How can a small protein grip helices whose exposed nonpolar side chains lie among acidic ones? It has to cover the greasy surface while leaving the charges with water or a polar partner. The target posing this problem is the exodeoxyribonuclease 7 small subunit from an Oscillospiraceae bacterium.

Target sequence: MNKFEDNMKELEEIVNSLESGKASLDECVTLFEKGVKLTDECVNMLNSAEQKIKILVEKTNGEVVEEDFDENSEQ

Starting binder, 90 residues: MSKKEKKKEIIEAKKEALKFLAKRFIKVAIKFYTFVPKNDKGDPEIGESILEKLKEALKEEDEMSPDEYEEALMVLLEEFLKWLKKKKKQ

Here is the predicted structure of the unmutated complex.
């Protein structure tokens, strides 16, 4: 997922900048704000992907018999 | 292994990568909090108990589930950001 990977790379660059200690107070506030937003976006992306997998499992468990029927063989 | 199981493994690997990077991020946030003046030490919304819980979790990697870690991280970072914005205005 290119968007997730782009967000992770951007978050890592923010963390590297903060770890360097070179950022001013104003820059640190901006970097922390962006880092929180990127973390939230990454979390939401992973939760959405996990939820899609969970929905597919529930449909398979509830509809497996209907989707396993062989219409061509019975006609 | 099914395609669903492979996708779940990829998601778990991405969760681990995010968790590792988020630990680095919160360590820097804790360090930065230490340098800020304690004029607001009487302010309960700064979340010192949350900072202590995250410090303990960083020592004990197995103590938090991924969901508990994620929730605590977001709460702490949001409270920290609110506090920094108050200080920037001063």
């Amino acid at each position: 997922m290119n968007k997730f990977e782009d967000n992770m790379k951007e978050l890592e660059e923010i963390v590297n900048s903060l770890e360097s200690g070179k950022a001013s107070l104003d820059e640190c506030v901006t970097l922390f704000e962006k880092g929180v937003k990127l973390t939230d976006e990454c979390v939401n992306m992973l939760n959405s992907a996990e939820q899609k997998i969970k929905i597919l499992v529930e449909k398979t468990n509830g509809e497996v018999v209907e989707e396993d029927f062989d219409e061509n063989s019975e006609q | 292994m099914s395609k669903k199981e492979k996708k779940k493994e990829i998601i778990e690997a991405k969760k681990e990568a995010l968790k590792f990077l988020a630990k680095r991020f919160i360590k820097v946030a804790i360090k930065f909090y230490t340098f800020v003046p304690k004029n607001d030490k009487g302010d309960p919304e700064i979340g010192e108990s949350i900072l202590e819980k995250l410090k303990e979790a960083l020592k004990e990697e197995d103590e938090m589930s991924p969901d508990e870690y994620e929730e605590a991280l977001m709460v702490l970072l949001e409270e920290f950001l609110k506090w920094l914005k108050k200080k920037k205005k001063q």

All structures and binding effects here are computed estimates that only experiments could confirm. Each step makes substitutions in the binder and is compared with the parent sequence, the best design up to that point.

## Step 1: positions 11 and 32

Q: What do I11L and F32I do in the binder's first helix?

A: Predicted binding is stronger, and both enter the parent sequence. Binder Leu11 meets target Leu46 and Glu50, where isoleucine met Ala49 and Ile53. The smaller Ile32 keeps target Cys28 but leaves target Phe32, which binder Leu81 now reaches. The helices may fit together better.

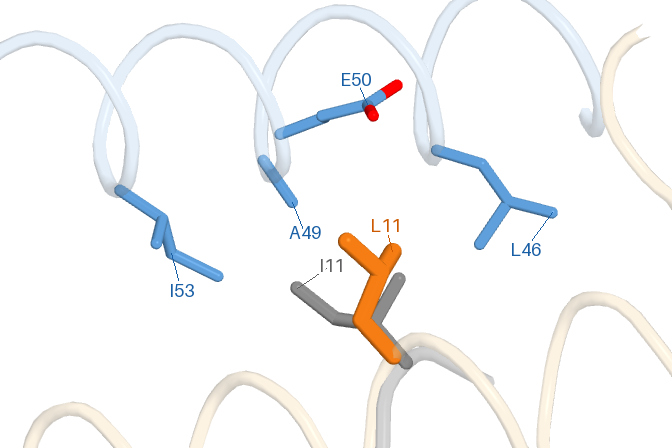
I11L near target Leu46, Ala49, Glu50 and Ile53, with the old side chain gray, the new one orange and target residues blue. The close-ups each come from a single predicted structure, whose polar contacts are dashed; the text goes by what most predictions agree on, which may be fewer bonds.

## Step 2: positions 11, 31 and 81

Q: How do L11Y, K31Y and L81A fare?

A: Predicted binding weakens, so the parent stays. Tyr11 hydrogen-bonds to target Glu50, but binder Lys15 loses its salt bridge there. Tyr31 gives up lysine's hydrogen bond to the target's Glu19 backbone, and Ala81 falls short of target Glu33 and Val36.

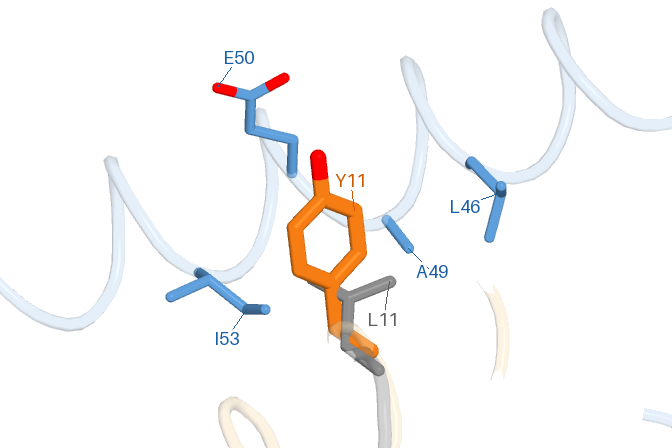
L11Y beside target Leu46, Ala49, Glu50 and Ile53.

## Step 3: positions 29, 80 and 87

Q: What follows from A29F, F80K and K87R?

A: The model predicts weaker binding, and the set is dropped. Phe29 touches target Phe32 as alanine did, but Lys80 abandons that ring, Arg87 finds no lasting partner, and the binder shifts. Lysine is plausibly a poor cover for an aromatic surface.

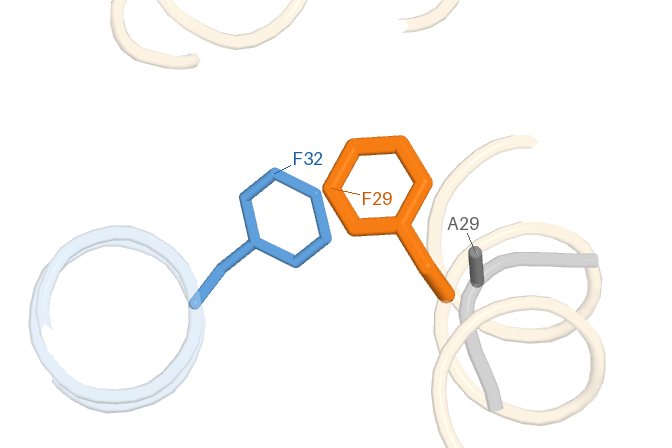
A29F beside target Phe32.

## Step 4: positions 21, 28 and 85

Q: Do L21I, V28I and K85L make a difference?

A: Predicted binding is about the same, and the parent stands. Ile21 releases target Val15, while Ile28 picks it up along with target Phe32. In the third helix, Leu85 trades a salt bridge with target Glu33 for contact with Val29. Gains and losses may cancel.

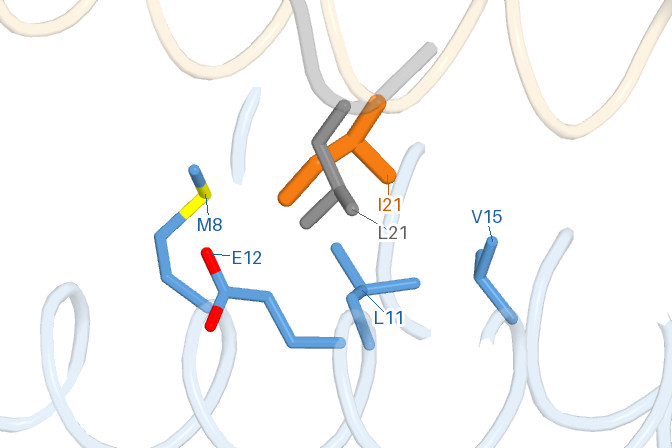
L21I among target Met8, Leu11, Glu12 and Val15.

## Step 5: positions 21, 28 and 81

Q: What about L21M, V28I and L81F?

A: Predicted binding is much weaker, and none is kept. Met21 loses target Leu11, and Ile28 behaves as before. Phe81 only grazes the target, where leucine lay against its Phe32, Glu33 and Val36, so the ring may not fit.

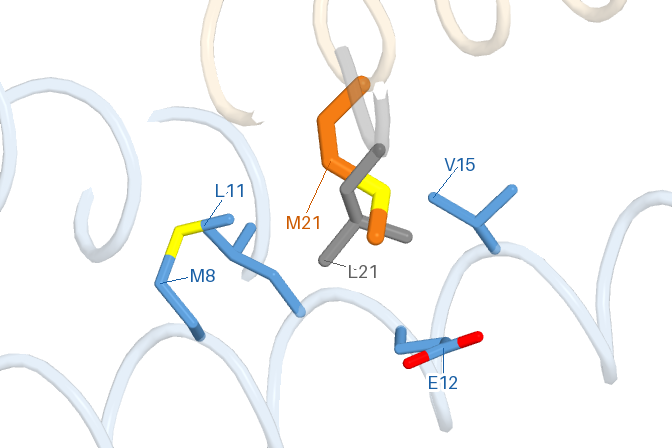
L21M among target Met8, Leu11, Glu12 and Val15.

## Step 6: positions 31 and 77

Q: How does the binder take K31L and L77Y?

A: It is predicted to bind more weakly, so both are discarded. Tyr77 gains a hydrogen bond to target Glu33 but leaves Thr39. Leu31 cannot replace lysine's hydrogen bond to the target backbone, a loss shared with step 2.

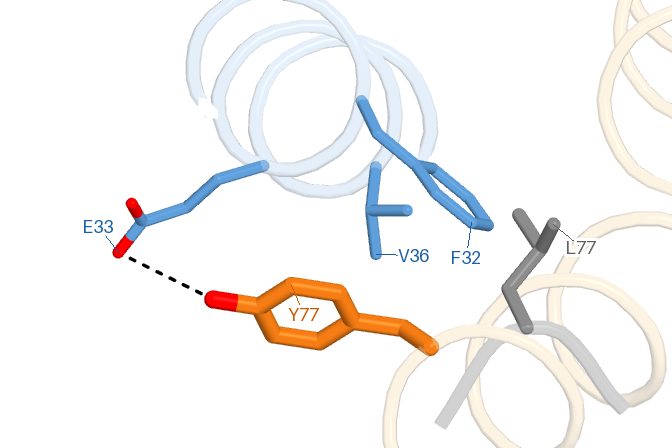
L77Y near target Phe32, Glu33 and Val36, with the old binder laid onto the new pose.

## Step 7: positions 70 and 85

Q: What happens with E70T and K85L?

A: Predicted binding strengthens, and the parent takes both. Leu85 again swaps the bridge to target Glu33 for Val29. Thr70 withdraws from target Val43, and binder Glu71 moves in, also hydrogen-bonding to target Asn47. Shedding a negative charge near an acidic surface may help, though neither substitution is tested alone.

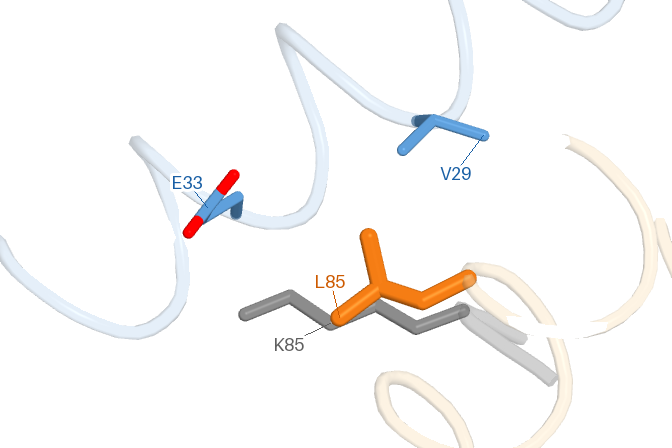
K85L near target Val29 and Glu33.

## Step 8: positions 78 and 80

Q: Where do E78M and F80Y lead?

A: To much weaker predicted binding, so the parent is retained. Met78 settles against target Val36, which glutamate only brushed, and Tyr80 still meets target Phe32. Binder Glu71 loses target Val43, but that hardly explains so large a drop. Burying tyrosine's hydroxyl could be costly.

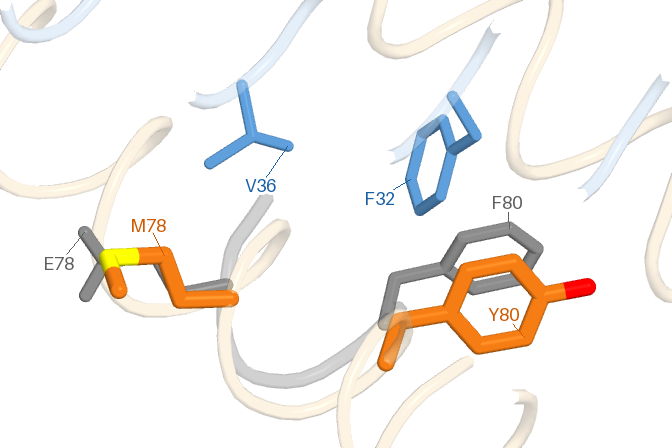
F80Y and E78M beside target Phe32 and Val36.

## Step 9: positions 67 and 85

Q: What is the effect of D67E and L85F?

A: Binding is predicted to be far weaker, and the pair is rejected. Glu67 moves away from the like charge of target Glu50, but takes over Val43 and Asn47 from binder Glu71. Phe85 loses leucine's hold on target Val29, leaving little evident gain to offset that loss.

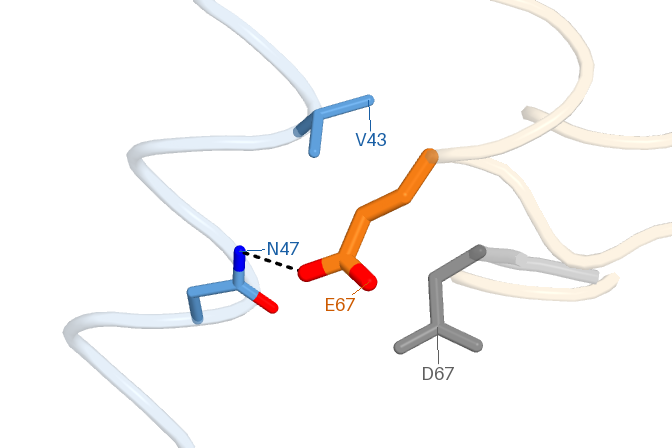
D67E near target Val43 and Asn47, with the old binder laid onto the new pose.

## Step 10: positions 74 and 84

Q: How do M74L and L84Y compare with the parent?

A: Their predicted binding is weaker, and they are set aside. Tyr84 keeps target Val29, adds target Leu25 and hydrogen-bonds to Asp26. Leu74, however, meets target Val36 instead of Thr39 and Asp40, and binder Glu71 loses its partners. The third helix may sit less well overall.

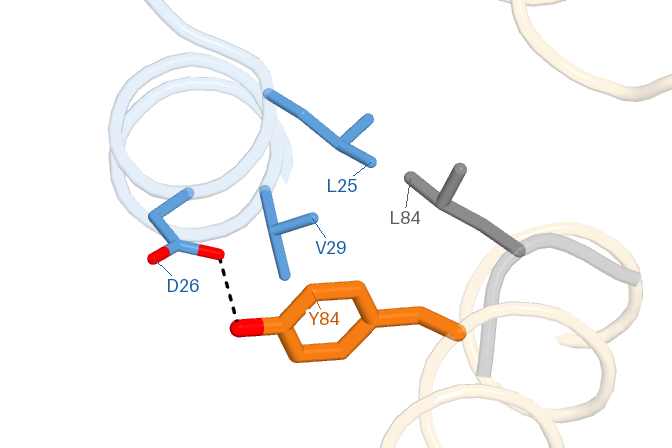
L84Y near target Leu25, Asp26 and Val29, with the old binder laid onto the new pose.

## Step 11: positions 7, 15 and 46

Q: What comes of K7S, K15Q and I46E?

A: Predicted binding holds level, and the parent remains. Ser7 still touches target Ile53, and binder position 46, in the second helix, stays off the interface. Gln15 keeps target Leu46 but gives up the salt bridge to Glu50, which therefore looks dispensable.

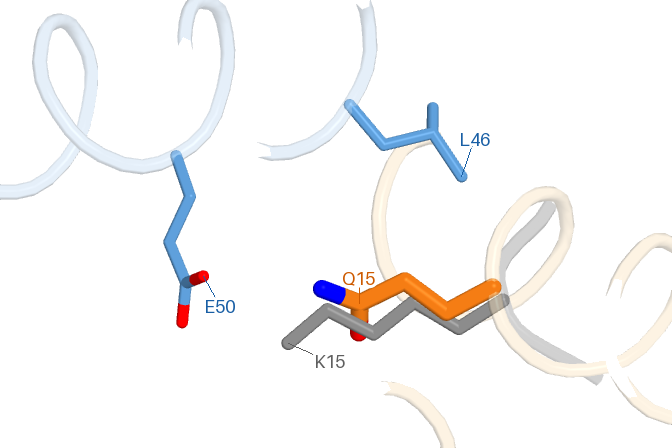
K15Q beside target Leu46 and Glu50.

## Step 12: positions 7 and 88

Q: Do K7M and K88Y matter?

A: Predicted binding is essentially unchanged, so neither is adopted. Met7 meets target Ile53 as lysine did, and Tyr88 adds target Leu25 to an existing contact with Val29. These peripheral positions seem tolerant.

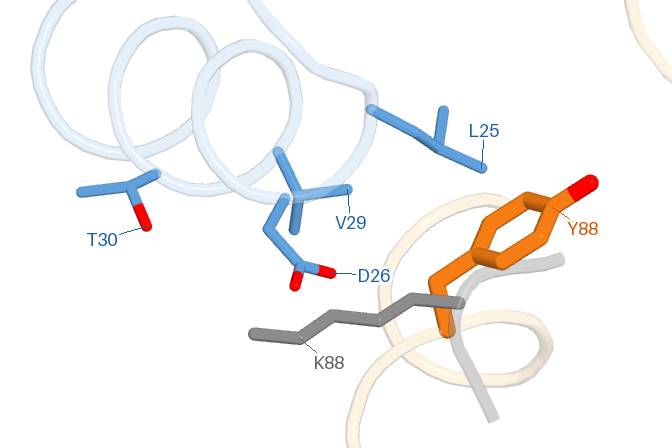
K88Y near target Leu25, Asp26, Val29 and Thr30.

## Step 13: positions 24 and 81

Q: What results from R24N and L81F?

A: Predicted binding is far weaker, with no reliable placement of the binder, and both are dropped. Arg24 bridges target Glu12 and Glu19 and hydrogen-bonds to Asn16 in the parent, a job asparagine is probably too short and too neutral for. Yet Phe81 also features in step 5's large loss, so either could be responsible.

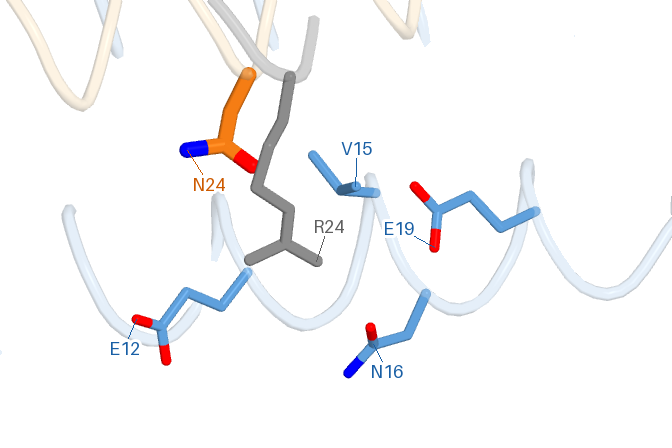
R24N with target Glu12, Val15, Asn16 and Glu19.

## Step 14: positions 8, 25 and 88

Q: How do K8Q, F25L and K88M play out?

A: Stronger binding is predicted, making this the new parent sequence. Gln8, like lysine, only skims target Ile53. Binder Leu25 keeps target Val15, Phe32 and Gly35 but releases target Leu11 and Val36, while Met88 adds target Leu25. Binder Arg24 loses its bridge to target Glu12. The contacts do not clearly explain the gain.

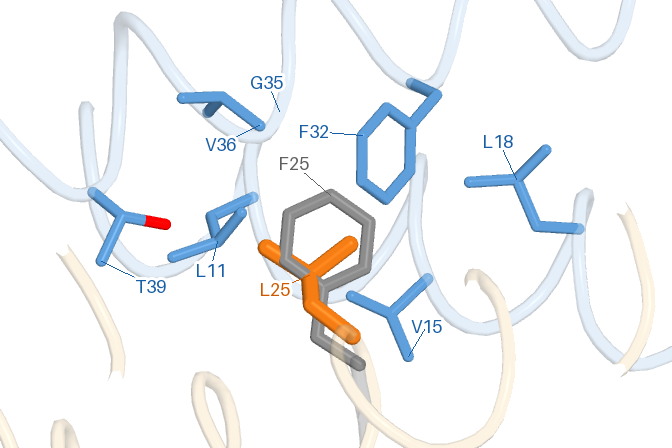
F25L among target Leu11, Val15, Leu18, Phe32, Gly35, Val36 and Thr39.

## Step 15: positions 15, 39 and 76

Q: What do K15Q, N39E and L76I bring?

A: Predicted binding stays much the same, as does the parent. Gln15 touches target Leu46 and again forgoes the bridge to Glu50. Binder positions 39 and 76 have no lasting target contact before or after.

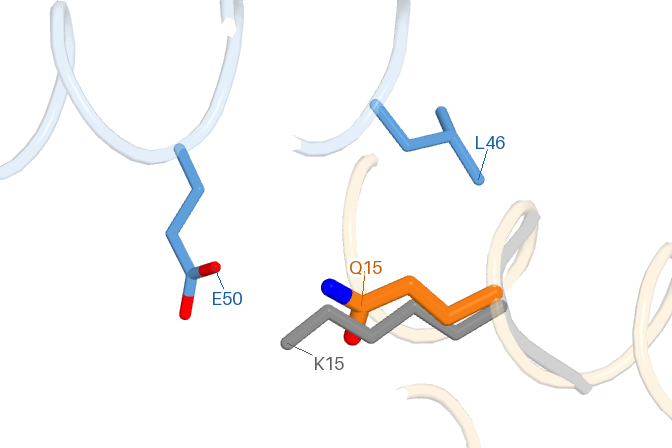
K15Q near target Leu46 and Glu50.

## Step 16: positions 28, 35 and 81

Q: What about V28S, F35M and L81N?

A: Predicted binding is comparable, and the parent is left alone. Ser28 still meets target Leu18, and Met35 reaches target Leu25 and Cys28, where phenylalanine made only glancing contact. Asn81 keeps target Phe32 and Glu33 but loses Val36. Position 81 can apparently be polar at leucine's size, unless Met35 is compensating.

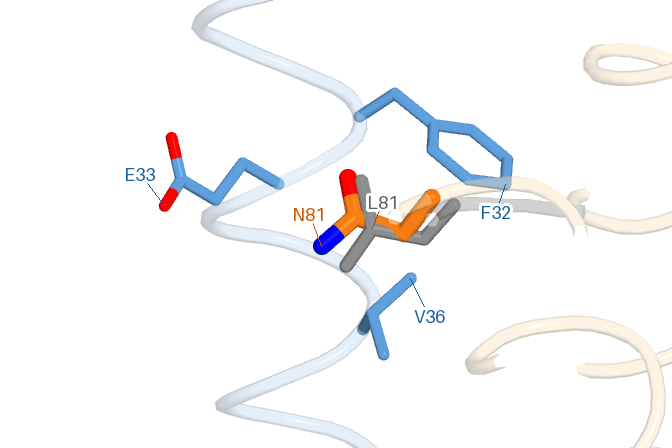
L81N beside target Phe32, Glu33 and Val36.

## Step 17: positions 1, 2 and 77

Q: How do M1F, S2T and L77Q turn out?

A: They make predicted binding much weaker and are not kept. Phe1 and Thr2 lose touch with target Gln75. Gln77 adds target Glu33 but holds a polar amide against Phe32 and Val36. As with tyrosine in step 6, polarity may be unwelcome here.

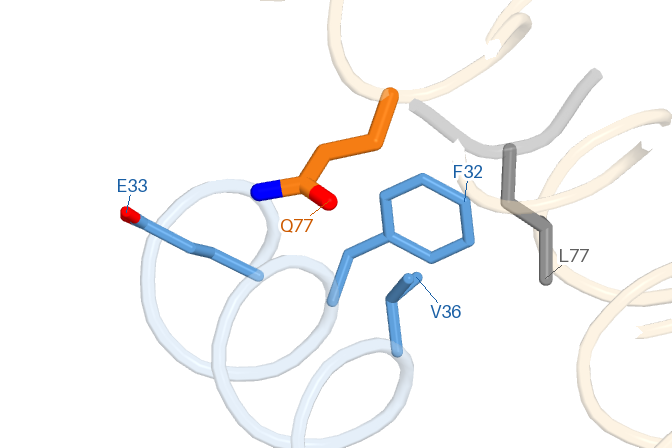
L77Q near target Phe32, Glu33 and Val36, with the old binder laid onto the new pose.

## Step 18: positions 70 and 84

Q: What do T70W and L84V do?

A: Far weaker binding is predicted, with no dependable bound arrangement, so the parent stands. Tryptophan may crowd the spot where threonine skims target Val43, or valine may fall short of target Val29, which Leu84 reaches.

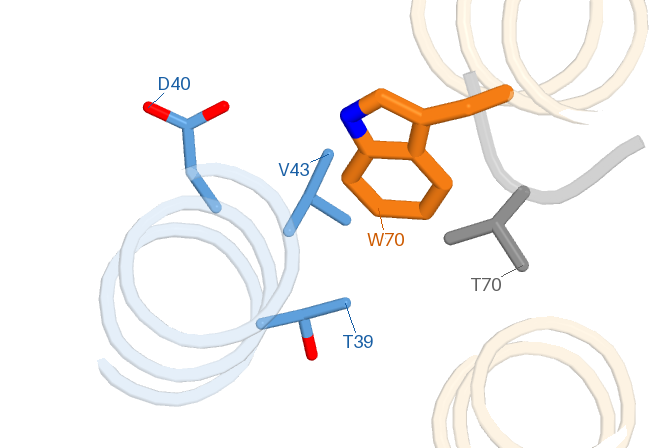
T70W with target Thr39, Asp40 and Val43.

## What the target asks of a binder

The best design comes from step 14 and carries K8Q, I11L, F25L, F32I, E70T, K85L and K88M. Its modelled interface is confident, and its predicted binding is much stronger than the starting binder's.

Final sequence: MSKKEKKQEILEAKKEALKFLAKRLIKVAIKIYTFVPKNDKGDPEIGESILEKLKEALKEEDEMSPDEYTEALMVLLEEFLKWLLKKMKQ

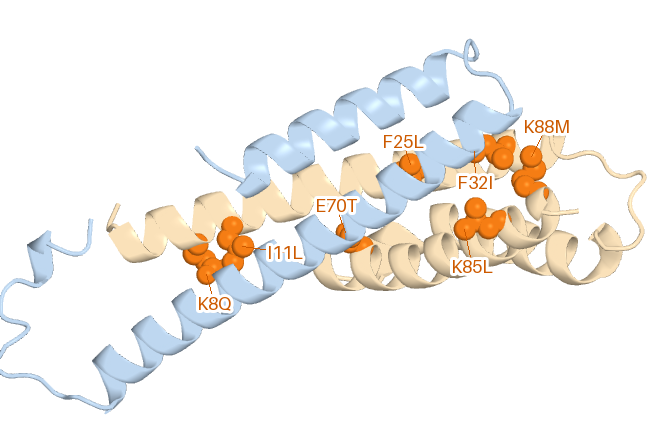
The final complex, with the target pale blue, the binder pale orange and side chains that differ from the start as orange spheres.

The predictions favor mostly medium-sized nonpolar side chains along two binder helices. In the first, Leu11, Leu18, Leu21, Leu25 and Ile32 cover a strip running from target Ile53 and Leu46 past Met8 and Val15 to Phe32. In the third, Met74, Leu77, Phe80, Leu81, Leu84 and Met88 cover target Thr39, Val36, Phe32, Val29 and Leu25.

At the rim, they favor keeping binder Arg24 near target Asn16 and Glu19, with a small residue at binder position 70 beside Glu71, which hydrogen-bonds to target Asn47. Salt bridges from binder positions 15 and 85 appear optional.

Because substitutions come in groups, the warnings are inferences. The predictions disfavor aromatic rings at binder positions 70, 81 and 85, polar groups at 77 and 80, and replacing Lys31 or Leu84. An added hydrogen bond does not by itself mean stronger predicted binding.